Recognition of an excisionase-family DNA-binding protein by a minibinder

The target was an excisionase-family DNA binding domain-containing protein from Desulfitobacterium, or possibly one domain of it: MAKETTAERQTYNIPEVAKIMGISNFLAYEMAASGKLPAIRVGAKRVVVPRQVFHQWLETAQFSPKASES

The starting design was a minibinder of 93 residues: HPKRISKKAMKKFLKKLEKELEKLSKELRKELKGLKLSREEKEDIVTYEFYVKAIKIFKAMGLGEGGSEEKYDQASKPVKRIIKKAVKKFLAQ

Predicted starting complex, target first:
């Protein structure tokens, strides 16, 4: 899609985060609005999630497995 | 207590949402007037603000309380439909 643009997006929008996390858009927006996601406002009030911060946040969740094997 | 939204509550929520998004659209047009925004930037900003409004209404009706992940999931498709329609209308101006 944007293969000819030189803009290298270092952020995700909220629907992209929802897809990666496998949750609904509505829940993802709630998490962003409540501060549960590492979202920031940039430019003219745009809300995005920095890619590096998001993946670090996910890694922390992945390395804290629940004791749910019973 | 049930983890799902009743049909009556869902209908009430969605009706209120539609009305409030119409009001919010007018406010956002004023706030964004004069800013040099691409279509993508406008879409992202307006979509986020519409979802924030939906969340506020949802919680004000008691729907967003604890154990509410299922309720957010249940409402997601109709909320998305309403918001996409409102965003399309906003961008068409």
């Amino acid at each position: 899609m944007a293969k000819e643009t030189t803009a290298e997006r270092q952020t995700y929008n909220i629907p992209e985060v929802a897809k990666i996390m496998g949750i609904s858009n509505f829940l993802a927006y709630e998490m962003a609005a409540s501060g549960k996601l590492p979202a920031i406002r940039v430019g003219a009030k745009r809300v995005v999630v920095p890619r590096q911060v998001f993946h670090q946040w996910l890694e922390t969740a992945q390395f804290s497995p629940k004791a749910s094997e019973s | 207590h049930p983890k799902r939204i009743s049909k009556k509550a869902m209908k009430k929520f969605l009706k209120k949402l539609e009305k409030e998004l119409e009001k919010l659209s007018k406010e956002l047009r004023k706030e964004l007037k004069g800013l040099k925004l691409s279509r993508e930037e406008k879409e992202d900003i307006v979509t986020y603000e519409f979802y924030v409004k939906a969340i506020k209404i949802f919680k004000a009706m008691g729907l967003g309380e604890g154990g509410s992940e299922e309720k957010y999931d249940q409402a997601s498709k109709p909320v998305k439909r309403i918001i996409k329609k409102a965003v399309k209308k906003f961008l068409a101006q």

The site on the target comprised a helical face (N25, F26, L27, Y29, E30, A32 and A33), the loop residues I23 and S24, and strands bearing R41, K45, R46 and V47. In the starting complex, side chains from three binder helices gathered around target F26, while acidic residues of binder helix 2 paired with target R41 and R46.

All structures and effects on binding described here were computed predictions, not measurements. Each trial applied its edits to the baseline, the best binder design up to that point.

Trial 1. The edits were Y48→R, Y72→F and S76→M. Y48, in helix 2, had packed against target Y29 and V47; in helix 3, Y72 had covered target F26, L27 and E30, and S76 had grazed target S24, N25 and F26. Per the model, the edits probably impaired recognition severely. No reliable complex emerged, so the cause was uncertain, although a charge on a hydrophobic patch or crowding at position 76 could have contributed.

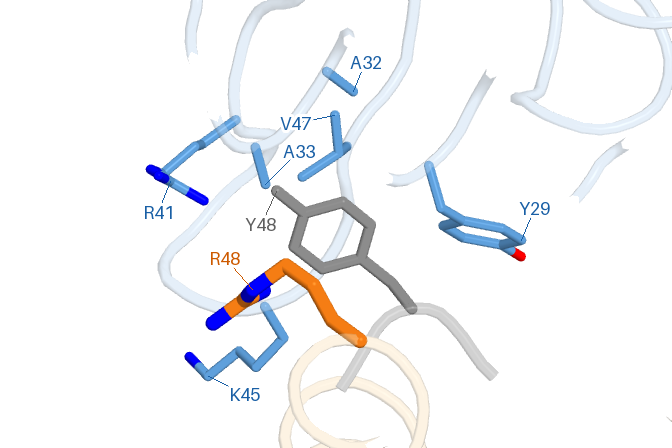
Binder edit Y48→R, with the old side chain in gray, the new in orange, and target residues including Y29, R41 and V47 in blue. Only one of the repeated predictions is pictured each time, with dashes for its possible hydrogen bonds; only those that persist from model to model count as bonds in the text.

Trial 2. Three side chains were shortened by L21→V, A54→G and S76→G. L21 had made no lasting target contact, A54 had rested on target F26, and S76 had skimmed target S24 to F26. The modeled complex suggested essentially unchanged binding, and the baseline was kept. Both glycines brushed target F26. Binder Y51 gained contact with target N25 and binder D73 a hydrogen bond to the target S24 backbone, while binder E49 lost its salt bridge to target R41. These shifts may have offset one another.

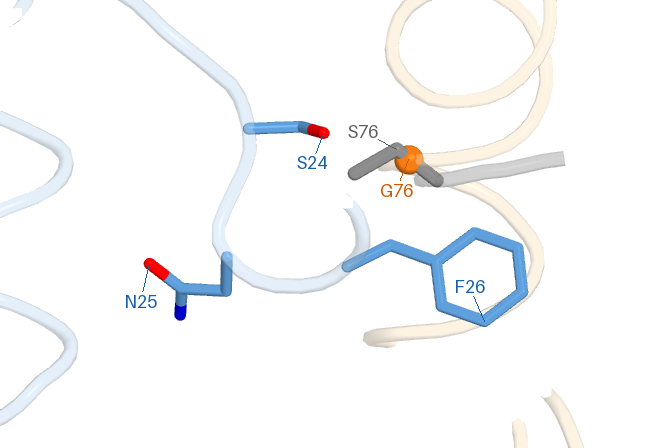
Binder edit S76→G beside target S24, N25 and F26.

Trial 3. I55→F was paired with Y72→L. Both original residues had touched target F26 and E30, with I55 also reaching target Y29 and Y72 target L27. With these edits introduced, predicted affinity fell. F55 retained only target E30 and L72 only target F26, and binder K59 lost its salt bridge to target E30. Thinner packing over the target helix probably outweighed small gains nearby.

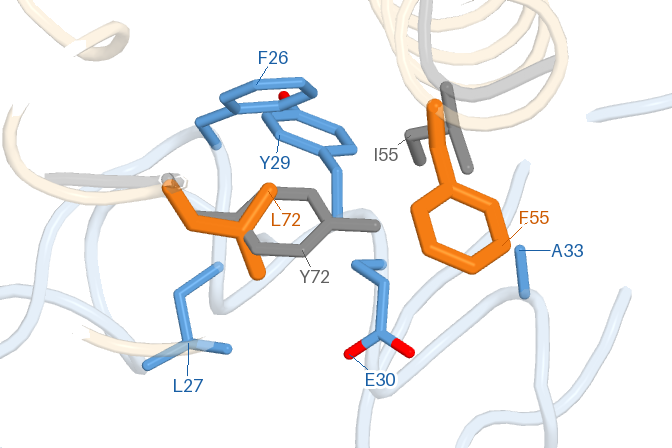
Binder edits Y72→L and I55→F with target F26, L27, Y29 and E30.

Trial 4. This trial combined E41→D, I45→L and S76→L. E41 had lightly touched target R46, I45 had lain against target A44 and K45, and S76 had just reached target S24 to F26. Per the model, recognition was probably much poorer, and the binder could not be placed with confidence. As in trial 1, position 76 had grown, which suggested limited room there without excluding the other edits as causes.

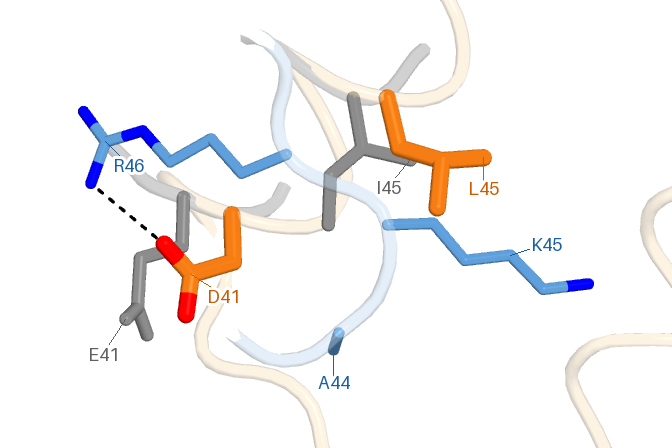
Binder edits I45→L and E41→D near target A44, K45 and R46.

Trial 5. E49→P replaced the salt-bridge partner of target R41, and Y72→K the ring lying on target F26, L27 and E30. The modeled complex suggested looser binding than the baseline's. P49 made no stable target contact. K72 kept target F26 and formed a salt bridge with target E30, but both it and binder E69 lost target L27. The ion pair apparently did not repay the lost packing, and proline may also have strained helix 2.

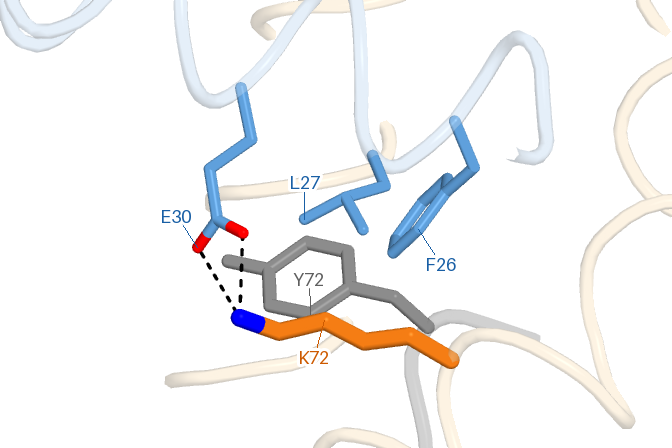
Binder edit Y72→K with target F26, L27 and E30.

Trial 6. Y48→A and Y72→D replaced two tyrosines, the first from target Y29 and V47, the second from target F26, L27 and E30. Computed affinity dropped. A48 still reached both partners, though with a far smaller side chain. D72 packed only against target F26 and brought its negative charge close to target E30. Repulsion and reduced hydrophobic burial were both plausible causes.

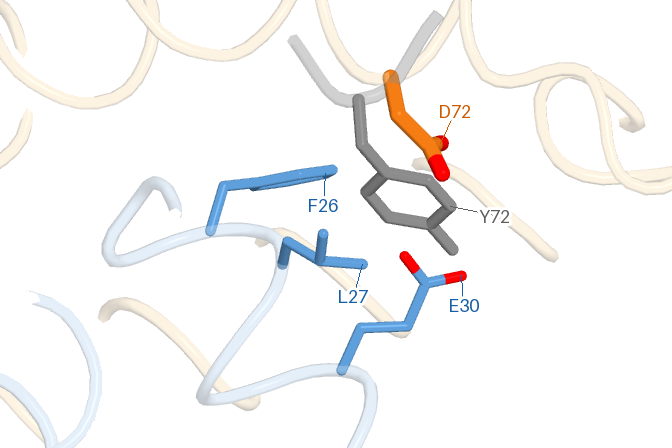
Binder edit Y72→D with target F26, L27 and E30.

Trial 7. The edits were Y51→E and F58→L in helix 2, where both rings had contacted target F26 and Y51 had also met target Y29. Per the model, the pair probably impaired recognition. L58 stayed on target F26, whereas E51 kept only target Y29. The hydrophobic enclosure of the target's phenyl ring had probably become less complete.

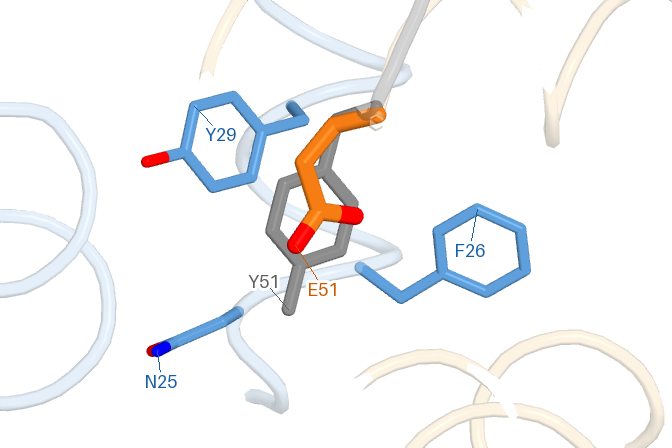
Binder edit Y51→E beside target N25, F26 and Y29.

Trial 8. E49→D shortened the acid paired with target R41, and F58→W enlarged a ring touching target F26. The modeled complex suggested about the same binding, and neither edit was adopted. W58 maintained the packing, while D49 lost the salt bridge. That bridge therefore seemed dispensable, unless the larger ring had compensated for it.

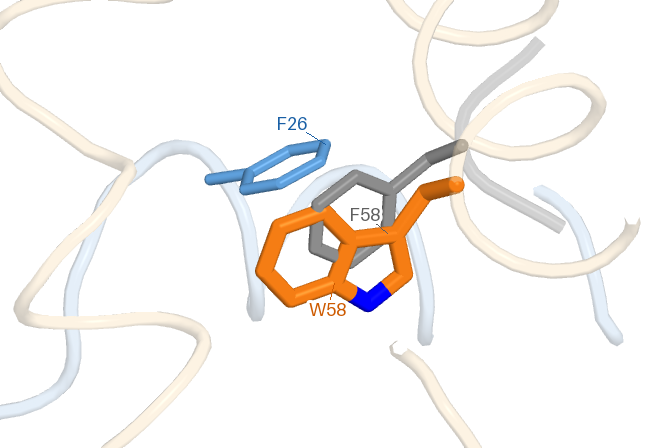
Binder edit F58→W next to target F26.

Trial 9. F58→M, E69→D and Y72→W were made together. F58 had touched target F26, E69 target L27, and Y72 both of these plus target E30. With the three introduced, predicted affinity declined. M58 and D69 kept their partners, but W72 lost target L27. Aromatic character alone was perhaps insufficient at position 72, although the ring removed at 58 could also have mattered.

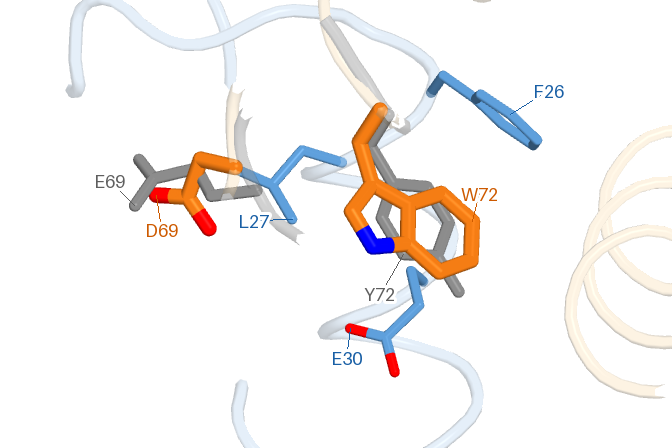
Binder edits Y72→W and E69→D with target F26, L27 and E30.

Trial 10. The edits were D44→E, Y48→W and S76→G. D44 had packed and ion-paired with target R46, Y48 had lain on target Y29 and V47, and S76 had grazed target S24 to F26. Per the model, the set probably enhanced recognition, and it became the baseline. E44 kept the salt bridge, while W48 added target A32 and A33 to the tyrosine's contacts. The gains at binder Y51 and D73 and the loss at binder E49 repeated those of trial 2, which shared G76. Wider hydrophobic coverage by the indole was a likely contributor, though no edit was tested alone.

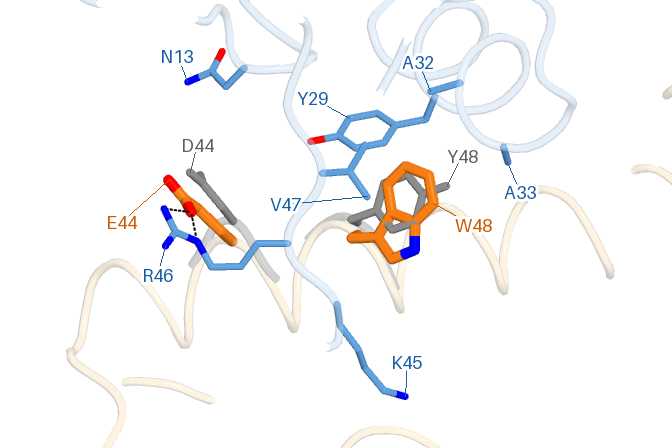
Binder edits Y48→W and D44→E with target Y29, A32, A33, R46 and V47.

Trial 11. Y51→L and V79→G reduced two neighbors of target F26, of which Y51 had also touched target N25 and Y29. The modeling suggested far looser binding than the new baseline's and gave no dependable arrangement of the partners. Trimming side chains on two helices at once may have opened the pocket that received target F26.

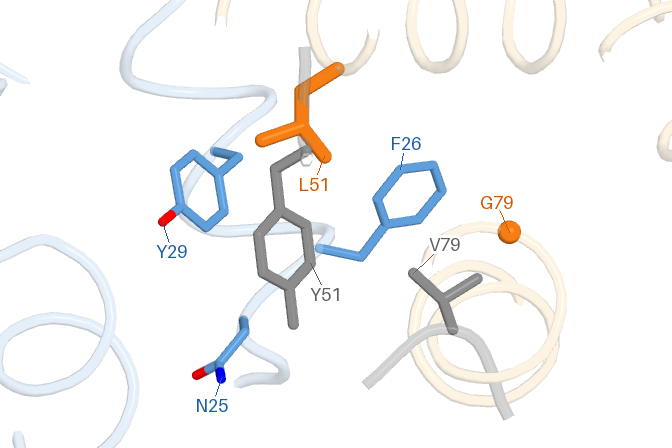
Binder edits Y51→L and V79→G near target N25, F26 and Y29.

Trial 12. Helix 2 received E44→R, E49→D and A54→E. E44 had paired with target R46, E49 had by now no persistent partner, and A54 had abutted target F26. Predicted affinity fell sharply, and the new contacts could not be assigned. R44 would presumably have repelled target R46, and E54 would have pushed a charge into a tight hydrophobic space. E49→D, tolerated in trial 8, was less suspect.

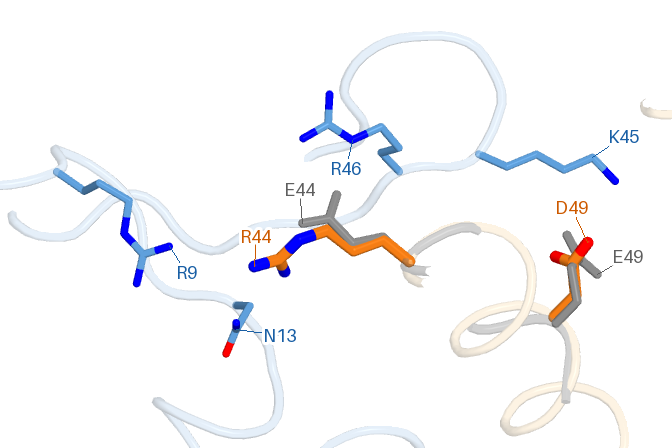
Binder edits E44→R and E49→D, overlaid on the baseline's pose, with target R9, N13, K45 and R46.

Trial 13. E41→F accompanied A54→V and Y72→V. E41 had only brushed target R46, whereas A54 and Y72 had both bordered target F26, the tyrosine extending to target L27 and E30. Per the model, recognition probably suffered greatly. With no trustworthy complex to inspect, crowding at position 54 and lost reach at 72 remained conjectures.

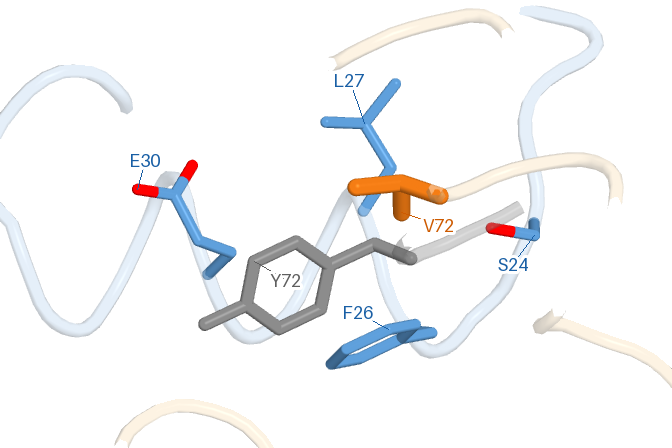
Binder edit Y72→V with target S24, F26, L27 and E30.

Trial 14. I55→D and Y72→W altered two residues that between them had covered target F26, L27, Y29 and E30. The modeling suggested much weaker binding and left the binder's position unresolved. Aspartate would have removed hydrophobic packing and set an acid near target E30, perhaps compounding the lost contact seen with W72 in trial 9.

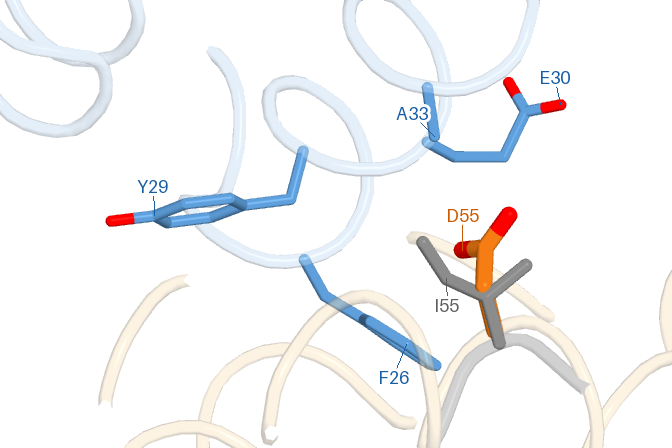
Binder edit I55→D, overlaid on the baseline's pose, with target F26, Y29, E30 and A33.

Trial 15. W48→Y restored the original tyrosine, alongside I55→L. W48 had spanned target Y29, A32, A33 and V47, and I55 target F26, Y29 and E30. With both introduced, computed affinity decreased. L55 kept the same partners, while Y48 gained a hydrogen bond to target R41 but gave up both target alanines. This supported the value of the indole's breadth, though leucine's different branching may also have carried a cost.

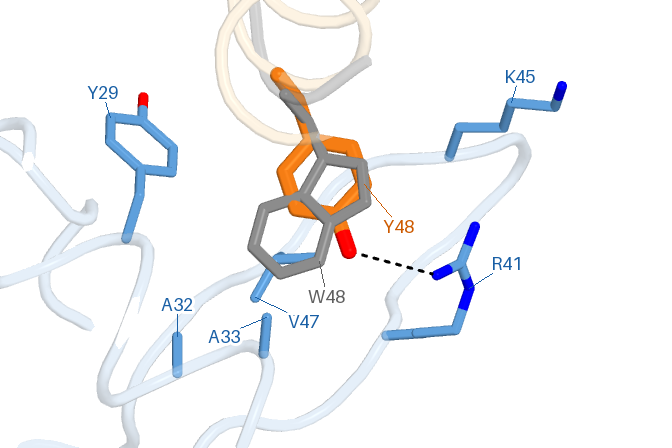
Binder edit W48→Y with target Y29, A32, A33, R41 and V47.

Trial 16. The edits were H1→G and D73→E. The terminal H1 had lacked any regular target contact, while D73, in helix 3, had hydrogen-bonded to target S24, including its backbone. Per the model, the pair probably improved recognition, and both were carried into the baseline. E73 preserved the hydrogen bonds and also packed against target I23, S24 and L27. Its extra methylene offered the likelier explanation, although H1→G was not tested separately.

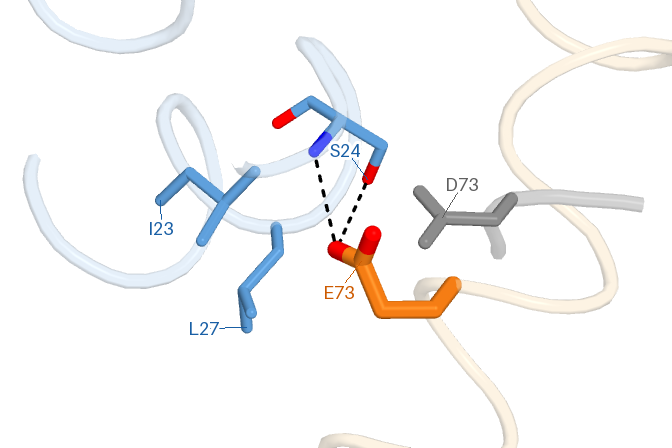
Binder edit D73→E beside target I23, S24 and L27.

Trial 17. Helix 3 received Y72→Q and A75→L. Both original residues had met target F26, and Y72 also target L27 and E30. The modeled complex suggested loosened binding, so the baseline stood. Q72 lost target L27, and although L75 still touched target F26, binder F13 no longer did, possibly displaced by the leucine. A new salt bridge from binder E31 to target K45 apparently did not compensate.

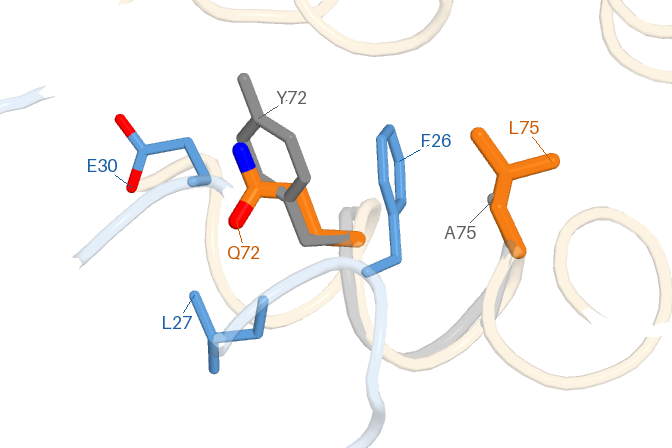
Binder edits Y72→Q and A75→L with target F26, L27 and E30.

The best design by prediction came from trial 16 and carried H1→G, D44→E, Y48→W, D73→E and S76→G: GPKRISKKAMKKFLKKLEKELEKLSKELRKELKGLKLSREEKEEIVTWEFYVKAIKIFKAMGLGEGGSEEKYEQAGKPVKRIIKKAVKKFLAQ

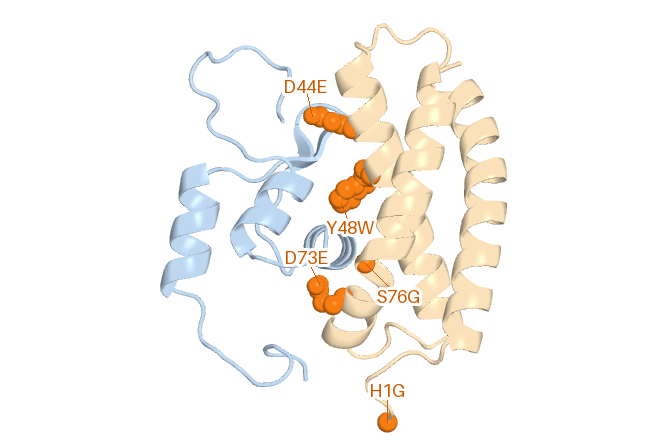
The whole final complex, with the target in pale blue, the binder in pale orange, and side chains that differ from the start as orange spheres.

The predictions favored a binder that enclosed target F26 in a hydrophobic pocket, built from F13, Y51, A54, I55, F58, Y72, A75 and V79. Within it they preferred small residues at 54 and 75, isoleucine at 55, an aromatic ring at 58, and tyrosine at 51 and 72. Every variant lacking binder Y72 fared worse, and in each interpretable complex its replacement missed target L27. Because edits always came in groups, these preferences remained inferences.

Around the pocket, the favored binder had tryptophan at 48 to span target Y29, A32, A33 and V47, glutamate at 73 to hydrogen-bond and pack at the target S24 loop, and glycine or serine at 76. Its charges complemented the site, with an acid at 44 facing target R46 and lysine at 59 facing target E30, whereas a salt bridge to target R41 appeared optional. The predictions disfavored designs with added bulk at 54, 75 or 76, acids within the pocket, like charges opposite target E30 or R46, or polar contacts gained at the expense of hydrophobic packing.